Biochemist: The target is an actinomycete protein of the carboxymuconolactone decarboxylase family, possibly a single domain: MLSTGPDAAPSPLPAHVAAQADELDPHFGEYLRLQSRMRSVSGPGTLTVRERAFATMSVDVHYQTLEESFEVHVRRALGAGATEQDVRAVLRFNAQFGTTRAWRAWKALNALLVTA

The starting binder is a nanobody, numbered sequentially: QVQLQESGGGLVQPGGSLRLSCAASGSTDGIIIIGWYRQAPGKQREQVATIIDEGGTNYADSVKGRFTISRDNAKNTVYLQMNSLKPEDTAVYYCNALYYVGLEKVSHSWGQGTQVTVSS

Predicted structure:
Amino acid sequence: MLSTGPDAAPSPLPAHVAAQADELDPHFGEYLRLQSRMRSVSGPGTLTVRERAFATMSVDVHYQTLEESFEVHVRRALGAGATEQDVRAVLRFNAQFGTTRAWRAWKALNALLVTA
Amino acid sequence: QVQLQESGGGLVQPGGSLRLSCAASGSTDGIIIIGWYRQAPGKQREQVATIIDEGGTNYADSVKGRFTISRDNAKNTVYLQMNSLKPEDTAVYYCNALYYVGLEKVSHSWGQGTQVTVSS
């Protein structure tokens, strides 16, 4: 996310997304803002960007949310220092919980990678 | 919507340098990943360099150590500094952004491309 300040950390929830959510339901908008803040916490006892991306990729495998959400999580993992081999290892690990679902995620990953 | 405008391409000799710029406008606070791709004639488009909203960068192996991606958040602009250019770097360079359009919905925007030619 490109923030509005020179050194500002990425905004937890983009303003236009927040506005759309509040327009539909301001209470759900509050949940989304809290969710976004909790994903951004750092410090002792929290997950790194890489760890969060791997955790959410695993959820994507099992819910089969392998489109836009999956792309975001894969791209964040790579941007946080994960290699393609690391990302594939996460999918392979998840095959123990549902091989066909992990295989579909593997195919989705191949479609995302430019050189694949 | 996010609109992207590239600039800075041109003709340069091997070993030379160029700096590409990608100015983003519109819903720029929703950008998750922005960066550079390139396509040489007869080849598939390939990732060159990207930067994520949390600051991490990713580079193709072929450009590591020679190219640097950076951003200026105040200007909503991403730069690609290309040093030690080789004939193999000749391509049309495209800026691409992945960004939120709504709840759990994303879209890509592409610039029009800028030609980089490395030739003696």
């Amino acid at each position: 996310m490109l923030s509005t300040g020179p050194d500002a950390a990425p905004s937890p929830l983009p303003a236009h997304v927040a506005a759309q959510a509040d327009e539909l339901d301001p209470h759900f908008g509050e949940y989304l803002r809290l969710q976004s803040r909790m994903r951004s916490v750092s410090g002792p006892g929290t997950l790194t960007v890489r760890e969060r991306a791997f955790a959410t990729m695993s959820v994507d495998v099992h819910y089969q949310t392998l489109e836009e959400s999956f792309e975001v999580h894969v791209r964040r993992a790579l941007g946080a220092g994960a290699t393609e081999q690391d990302v594939r290892a996460v999918l392979r690990f998840n095959a123990q919980f549902g091989t066909t679902r992990a295989w579909r995620a593997w195919k989705a990953l191949n479609a995302l990678l430019v050189t694949a | 919507q996010v609109q992207l405008q590239e600039s800075g391409g041109g003709l340069v000799q091997p070993g030379g340098s160029l700096r590409l710029s990608c100015a983003a406008s519109g819903s720029t606070d929703g950008i998750i990943i922005i960066g550079w791709y390139r396509q040489a004639p007869g080849k598939q488009r390939e990732q060159v360099a990207t930067i994520i909203d949390e600051g991490g960068t990713n580079y193709a192996d072929s450009v590591k150590g020679r190219f640097t991606i950076s951003r200026d958040n105040a200007k909503n602009t991403v730069y690609l500094q290309m040093n030690s250019l080789k004939p193999e770097d000749t391509a049309v360079y495209y800026c691409n952004a992945l960004y939120y359009v709504g709840l759990e919905k994303v879209s890509h925007s592409w610039g029009q491309g800028t030609q980089v030619t490395v030739s003696s």

Where does it sit?

Structural biologist: On a mostly helical site, including target residues His16 to Gln20 and Glu68 to Gly79. All structures and binding changes here are computed, with no measurement to confirm them.

Biochemist: The first step substitutes Thr28Arg/Leu98Ile in the binder. What happens?

Structural biologist: Thr28 in CDR1 has no stable contact, while Leu98 in CDR3 rests against target Glu71 and Val72. The pair is predicted to be tolerated, without gain, so the start remains the incumbent, our best so far. Arg28 finds no partner, and Ile98 keeps only Glu71.

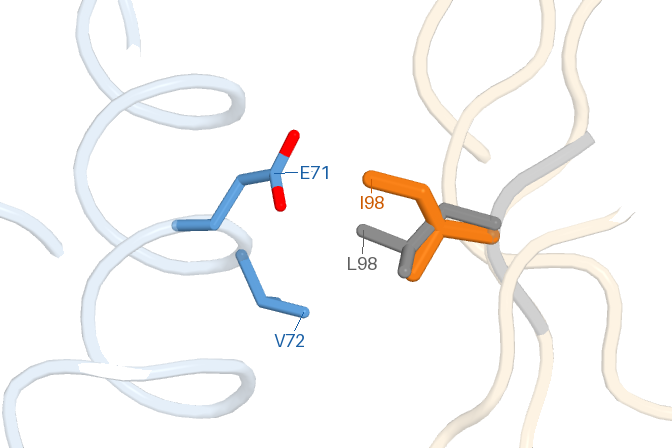
Leu98Ile beside target Glu71 and Val72, with the old side chain gray, the new orange and the target blue. Here and below, any dashes link polar atoms that lie close in one sampled model; only those that persist from model to model count as bonds in the text.

Biochemist: And Asn58Tyr/Leu98Phe?

Structural biologist: Asn58 in CDR2 grazes target Leu78, and Leu98 meets Glu71 and Val72. This is a far better predicted binder and becomes the incumbent. The pose shifts: Tyr58 meets target Val49 and Ala80, Phe98 adds Arg75, and binder Gln47 and Thr50 hydrogen-bond to the target backbone around Gly79. Both rings may fill space better, though their contributions aren't separated here.

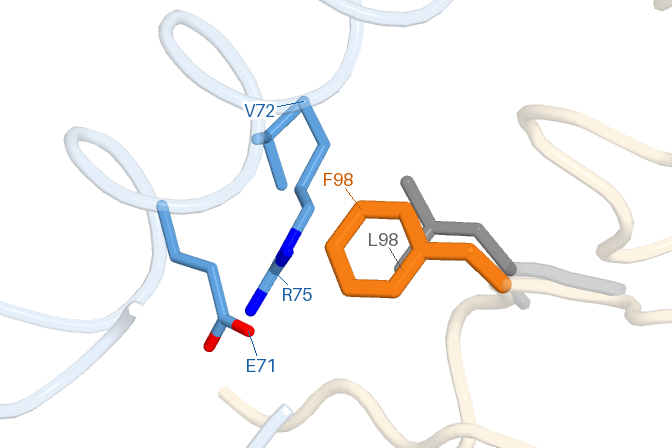
Leu98Phe with target Glu71, Val72 and Arg75, the old binder overlaid on the new pose.

Biochemist: What about Ile33Val/Ile52Leu?

Structural biologist: Ile33 in CDR1 touches target Arg75; Ile52 in CDR2 covers Val49, Gly79 and Ala80. Together the substitutions are expected to enhance affinity, and both are kept. Val33 makes only light contact, Leu52 trades Val49 for Arg76, and binder Asp53 gains a backbone hydrogen bond with target Ser11. The reshaped side chains may let CDR2 settle better.

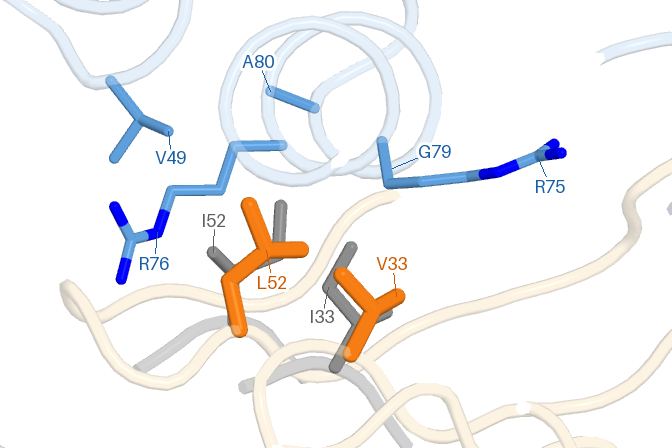
Ile33Val/Ile52Leu among target Val49, Arg75, Arg76, Gly79 and Ala80.

Biochemist: Phe98Val?

Structural biologist: Phe98 lies across target Glu71, Val72 and Arg75. Replacing it is predicted to be very damaging. Valine retains only Arg75, suggesting it is too short to span this patch.

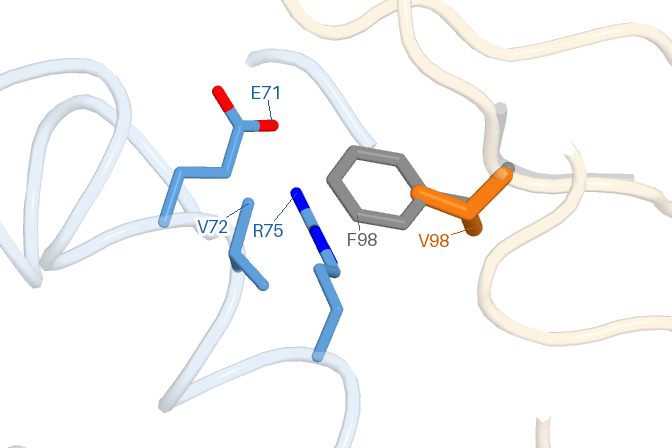
Phe98Val beside target Glu71, Val72 and Arg75.

Biochemist: What does Thr28Ile do?

Structural biologist: Thr28 has no steady partner on the target. The substitution is predicted to be advantageous and joins the incumbent. Ile28 has no partner either, so its own contacts don't explain the gain. Elsewhere, binder Gly56 and Tyr100 gain hydrogen bonds to target Ala8 and Arg76, respectively.

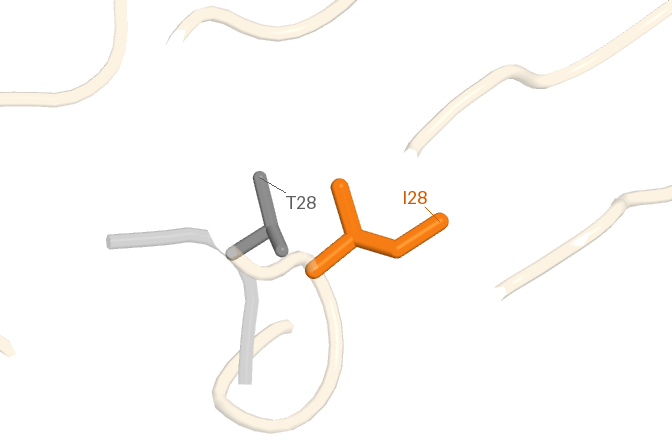
Thr28Ile, with no target residue near enough to draw.

Biochemist: And Leu103Ser/Glu104Thr in CDR3?

Structural biologist: Leu103 leans on target Gln20 and Ala21, its backbone hydrogen-bonding to Gln20; Glu104 brushes Glu68. The variant is a poorer predicted binder. Ser103 holds no steady contact, while Thr104 still brushes Glu68, so lost leucine packing is a plausible cause.

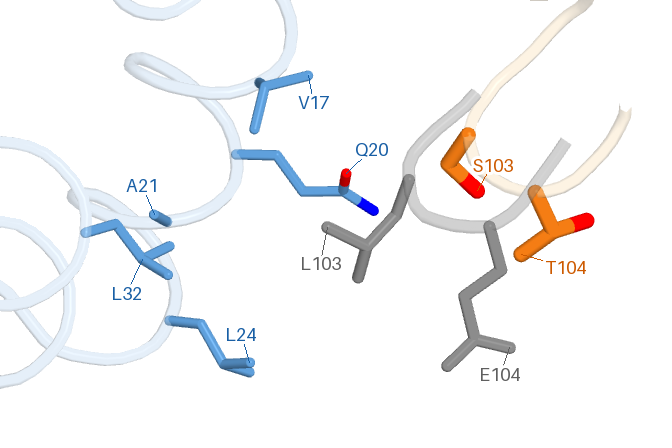
Leu103Ser/Glu104Thr near target Val17, Gln20 and Ala21.

Biochemist: How about Gly55Trp/Tyr100Val?

Structural biologist: Gly55 in CDR2 skims target Ala8 to Pro10 and Val49. Tyr100 in CDR3 touches Val17 and hydrogen-bonds to His16 and Arg76. This step is expected to reduce affinity greatly. In a shifted pose, Trp55 lies against target Val49, Arg52 and their neighbors, but Val100 only grazes Glu68 and Val72. The added bulk may displace the binder, the tyrosine may be missed, or both.

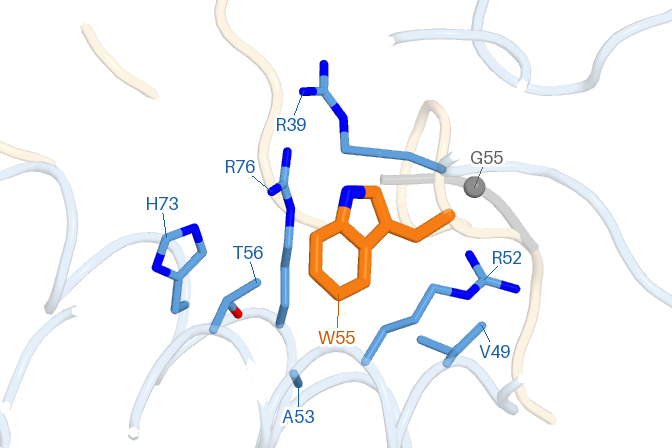
Gly55Trp near target Val49, Arg52 and Arg76, the old binder overlaid on the new pose.

Biochemist: Phe98Arg/Glu104Asp?

Structural biologist: Phe98 covers target Glu71, Val72 and Arg75, and Glu104 just reaches Glu68. The result is a far poorer predicted binder. No reliable pose emerges, so I can only suspect that a flexible, charged side chain replaces the ring badly.

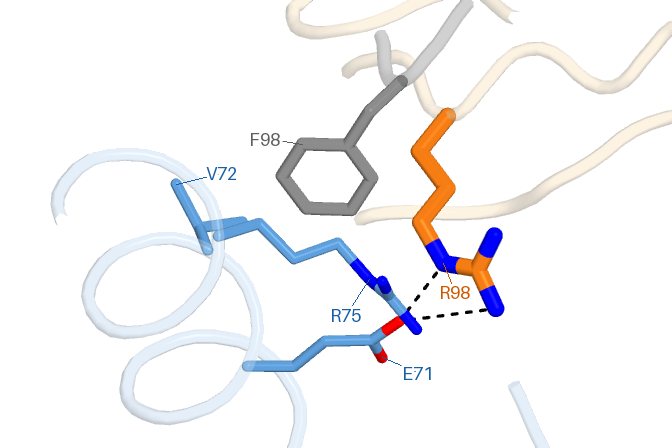
Phe98Arg with target Glu71, Val72 and Arg75.

Biochemist: What happens with Leu52Tyr?

Structural biologist: Binder Leu52 nestles among target Val49, Arg76, Gly79 and Ala80. Tyrosine is predicted to be severely damaging. It loses Arg76, and CDR2's backbone bonds to target Ala8 and Ser11 disappear, perhaps because the ring is too large.

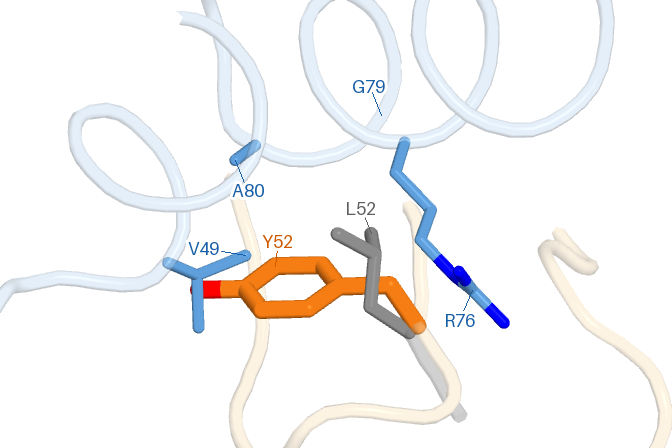
Leu52Tyr among target Val49, Arg76, Gly79 and Ala80.

Biochemist: And Leu52Thr/Thr57Ser?

Structural biologist: Leu52 occupies that same patch, and Thr57 rests on target Ala8. The pair is expected to reduce affinity. Thr52 keeps only Gly79 and Ala80, and Ser57 leaves Ala8. Both smaller side chains probably give up useful packing.

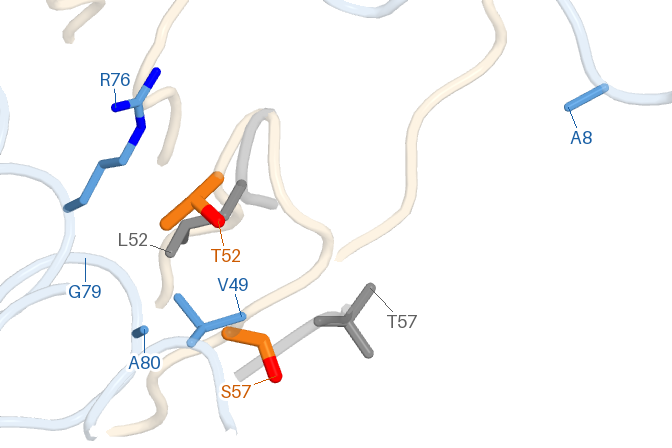
Leu52Thr/Thr57Ser with target Ala8, Val49, Arg76, Gly79 and Ala80.

Biochemist: Tyr58Phe?

Structural biologist: Tyr58 now sits against target Gly79 and Ala80. Phenylalanine is predicted to be tolerated, though the incumbent stays. The ring still meets Ala80, suggesting the hydroxyl matters little.

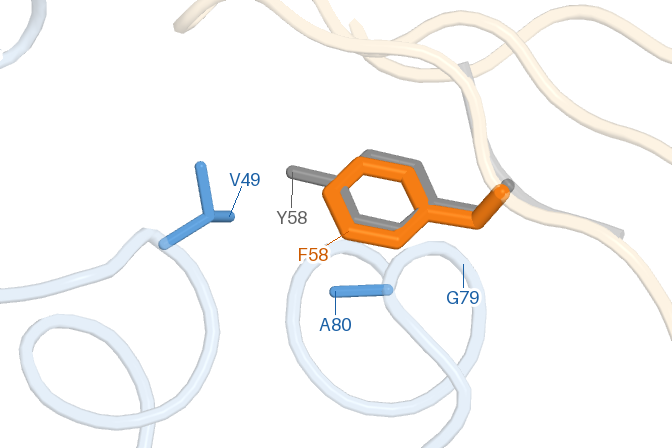
Tyr58Phe beside target Val49, Gly79 and Ala80.

Biochemist: What about Ile51Thr?

Structural biologist: Ile51 in CDR2 hardly reaches target Asp7. Predicted affinity is about unchanged, and isoleucine stays. Thr51 merely skims Ala8, consistent with a peripheral role.

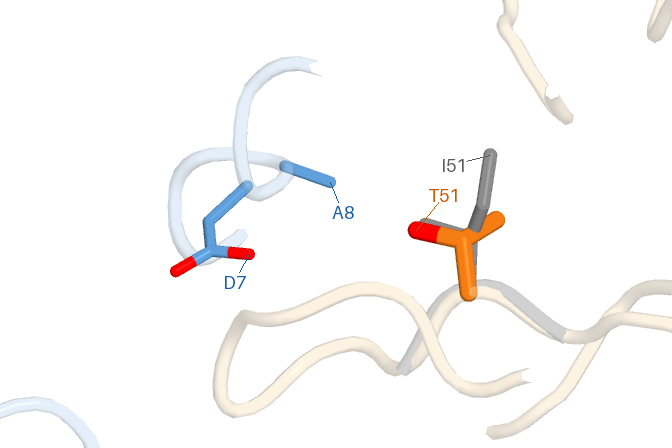
Ile51Thr near target Asp7 and Ala8.

Biochemist: And Leu52Gln?

Structural biologist: Leucine contacts target Val49, Arg76, Gly79 and Ala80. Glutamine gives a poorer predicted binder. It touches Arg76 and hydrogen-bonds to that residue's backbone, which apparently cannot repay the lost nonpolar packing and CDR2's lost bonds to target Ala8 and Ser11.

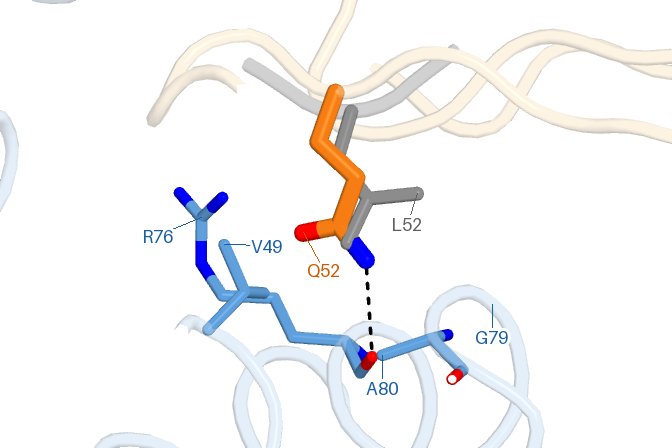
Leu52Gln among target Val49, Arg76, Gly79 and Ala80.

Biochemist: How does Leu52Ser/Asp53Tyr fare?

Structural biologist: Beside Leu52's patch, Asp53 forms a salt bridge with target Arg76 and a backbone bond with Ser11. A large reduction in affinity is expected. There is no trustworthy pose to inspect, but losing packing and charge pairing together could explain it.

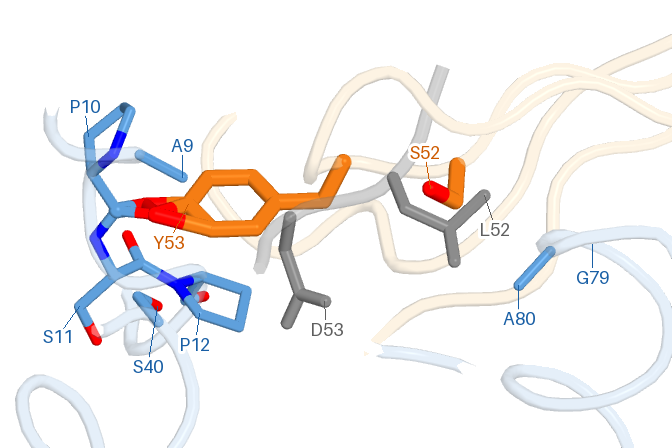
Leu52Ser/Asp53Tyr near target Ala9 to Pro12, Gly79 and Ala80.

Biochemist: Gly30Ile/Glu54Asp?

Structural biologist: Gly30 in CDR1 grazes target Pro14; Glu54 in CDR2 forms salt bridges with target Arg39, Arg52 and Arg76. This step is predicted to be damaging. Ile30 settles against Pro14, but Asp54 keeps only the bridge to Arg52. The shorter acid may lack the reach to pair across the cluster.

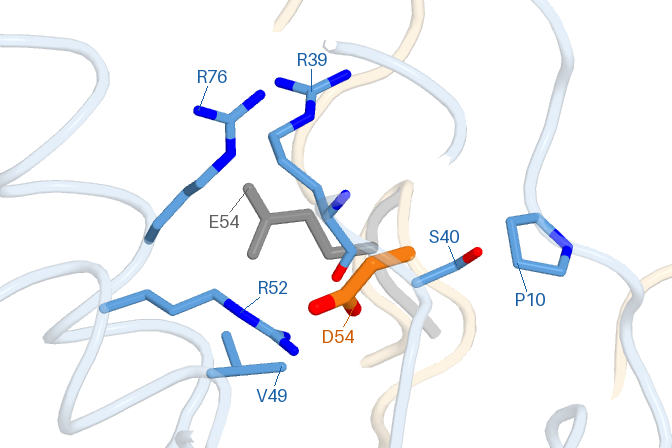
Glu54Asp among target Arg39, Ser40, Val49, Arg52 and Arg76.

Biochemist: What does Val101Ile do?

Structural biologist: Val101 in CDR3 lightly touches target His16. The substitution is predicted to be tolerated but isn't kept. Isoleucine's contact is equally light, so the extra carbon seems to add nothing.

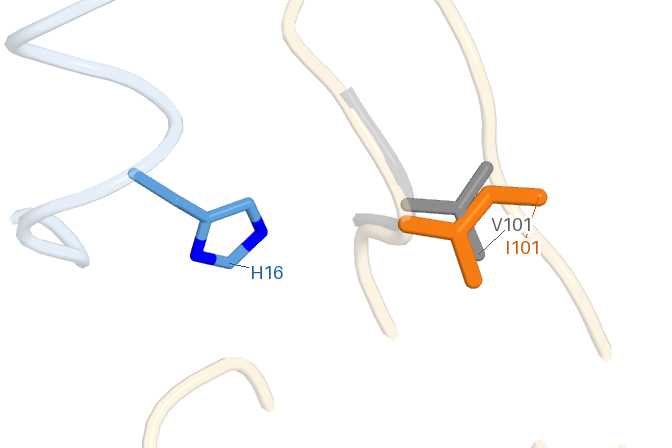
Val101Ile beside target His16.

Biochemist: And Ile51Pro/Tyr58Asp?

Structural biologist: Ile51 brushes target Asp7, while Tyr58 covers Gly79 and Ala80. The pair is predicted to be highly damaging, and the pose becomes uncertain. Proline might distort the backbone, and aspartate would offer little of the ring's packing surface.

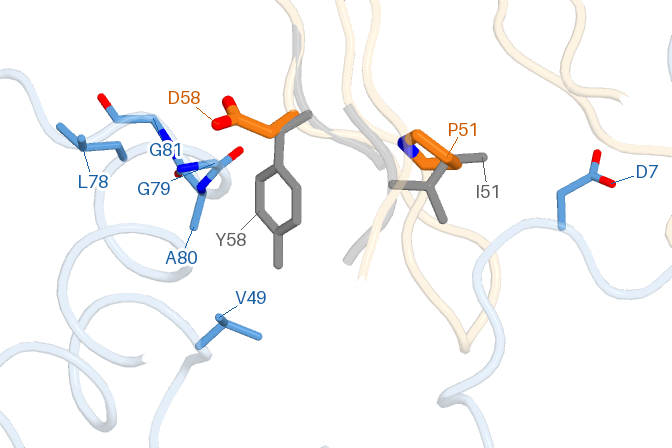
Ile51Pro/Tyr58Asp near target Asp7, Gly79 and Ala80, the variant overlaid on the earlier pose.

Biochemist: Which design comes out best?

Structural biologist: The one carrying Thr28Ile/Ile33Val/Ile52Leu/Asn58Tyr/Leu98Phe, a far better predicted binder than the start, with an interface modelled at moderate confidence: QVQLQESGGGLVQPGGSLRLSCAASGSIDGIIVIGWYRQAPGKQREQVATILDEGGTYYADSVKGRFTISRDNAKNTVYLQMNSLKPEDTAVYYCNAFYYVGLEKVSHSWGQGTQVTVSS

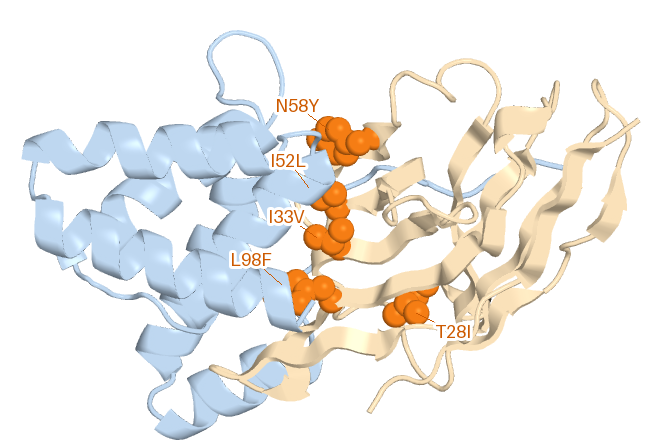
The final complex, target pale blue and binder pale orange, with side chains that differ from the start as orange spheres.

Biochemist: So what does this target want?

Structural biologist: The predictions favor phenylalanine at binder position 98, spanning target Glu71, Val72 and Arg75, and leucine at 52, among target Val49, Arg76, Gly79 and Ala80. Either tyrosine or phenylalanine serves at 58, and isoleucine helps at 28 for unclear reasons.

On evidence from paired substitutions only, they also favor keeping binder Asp53 and Glu54 facing the target's arginines, and Tyr100 and Leu103 along its His16 to Ala21 helix. They disfavor a small or charged residue at 98, a bulky aromatic or polar one at 52, and changes that loosen CDR2's backbone hold on target Ala8 and Ser11.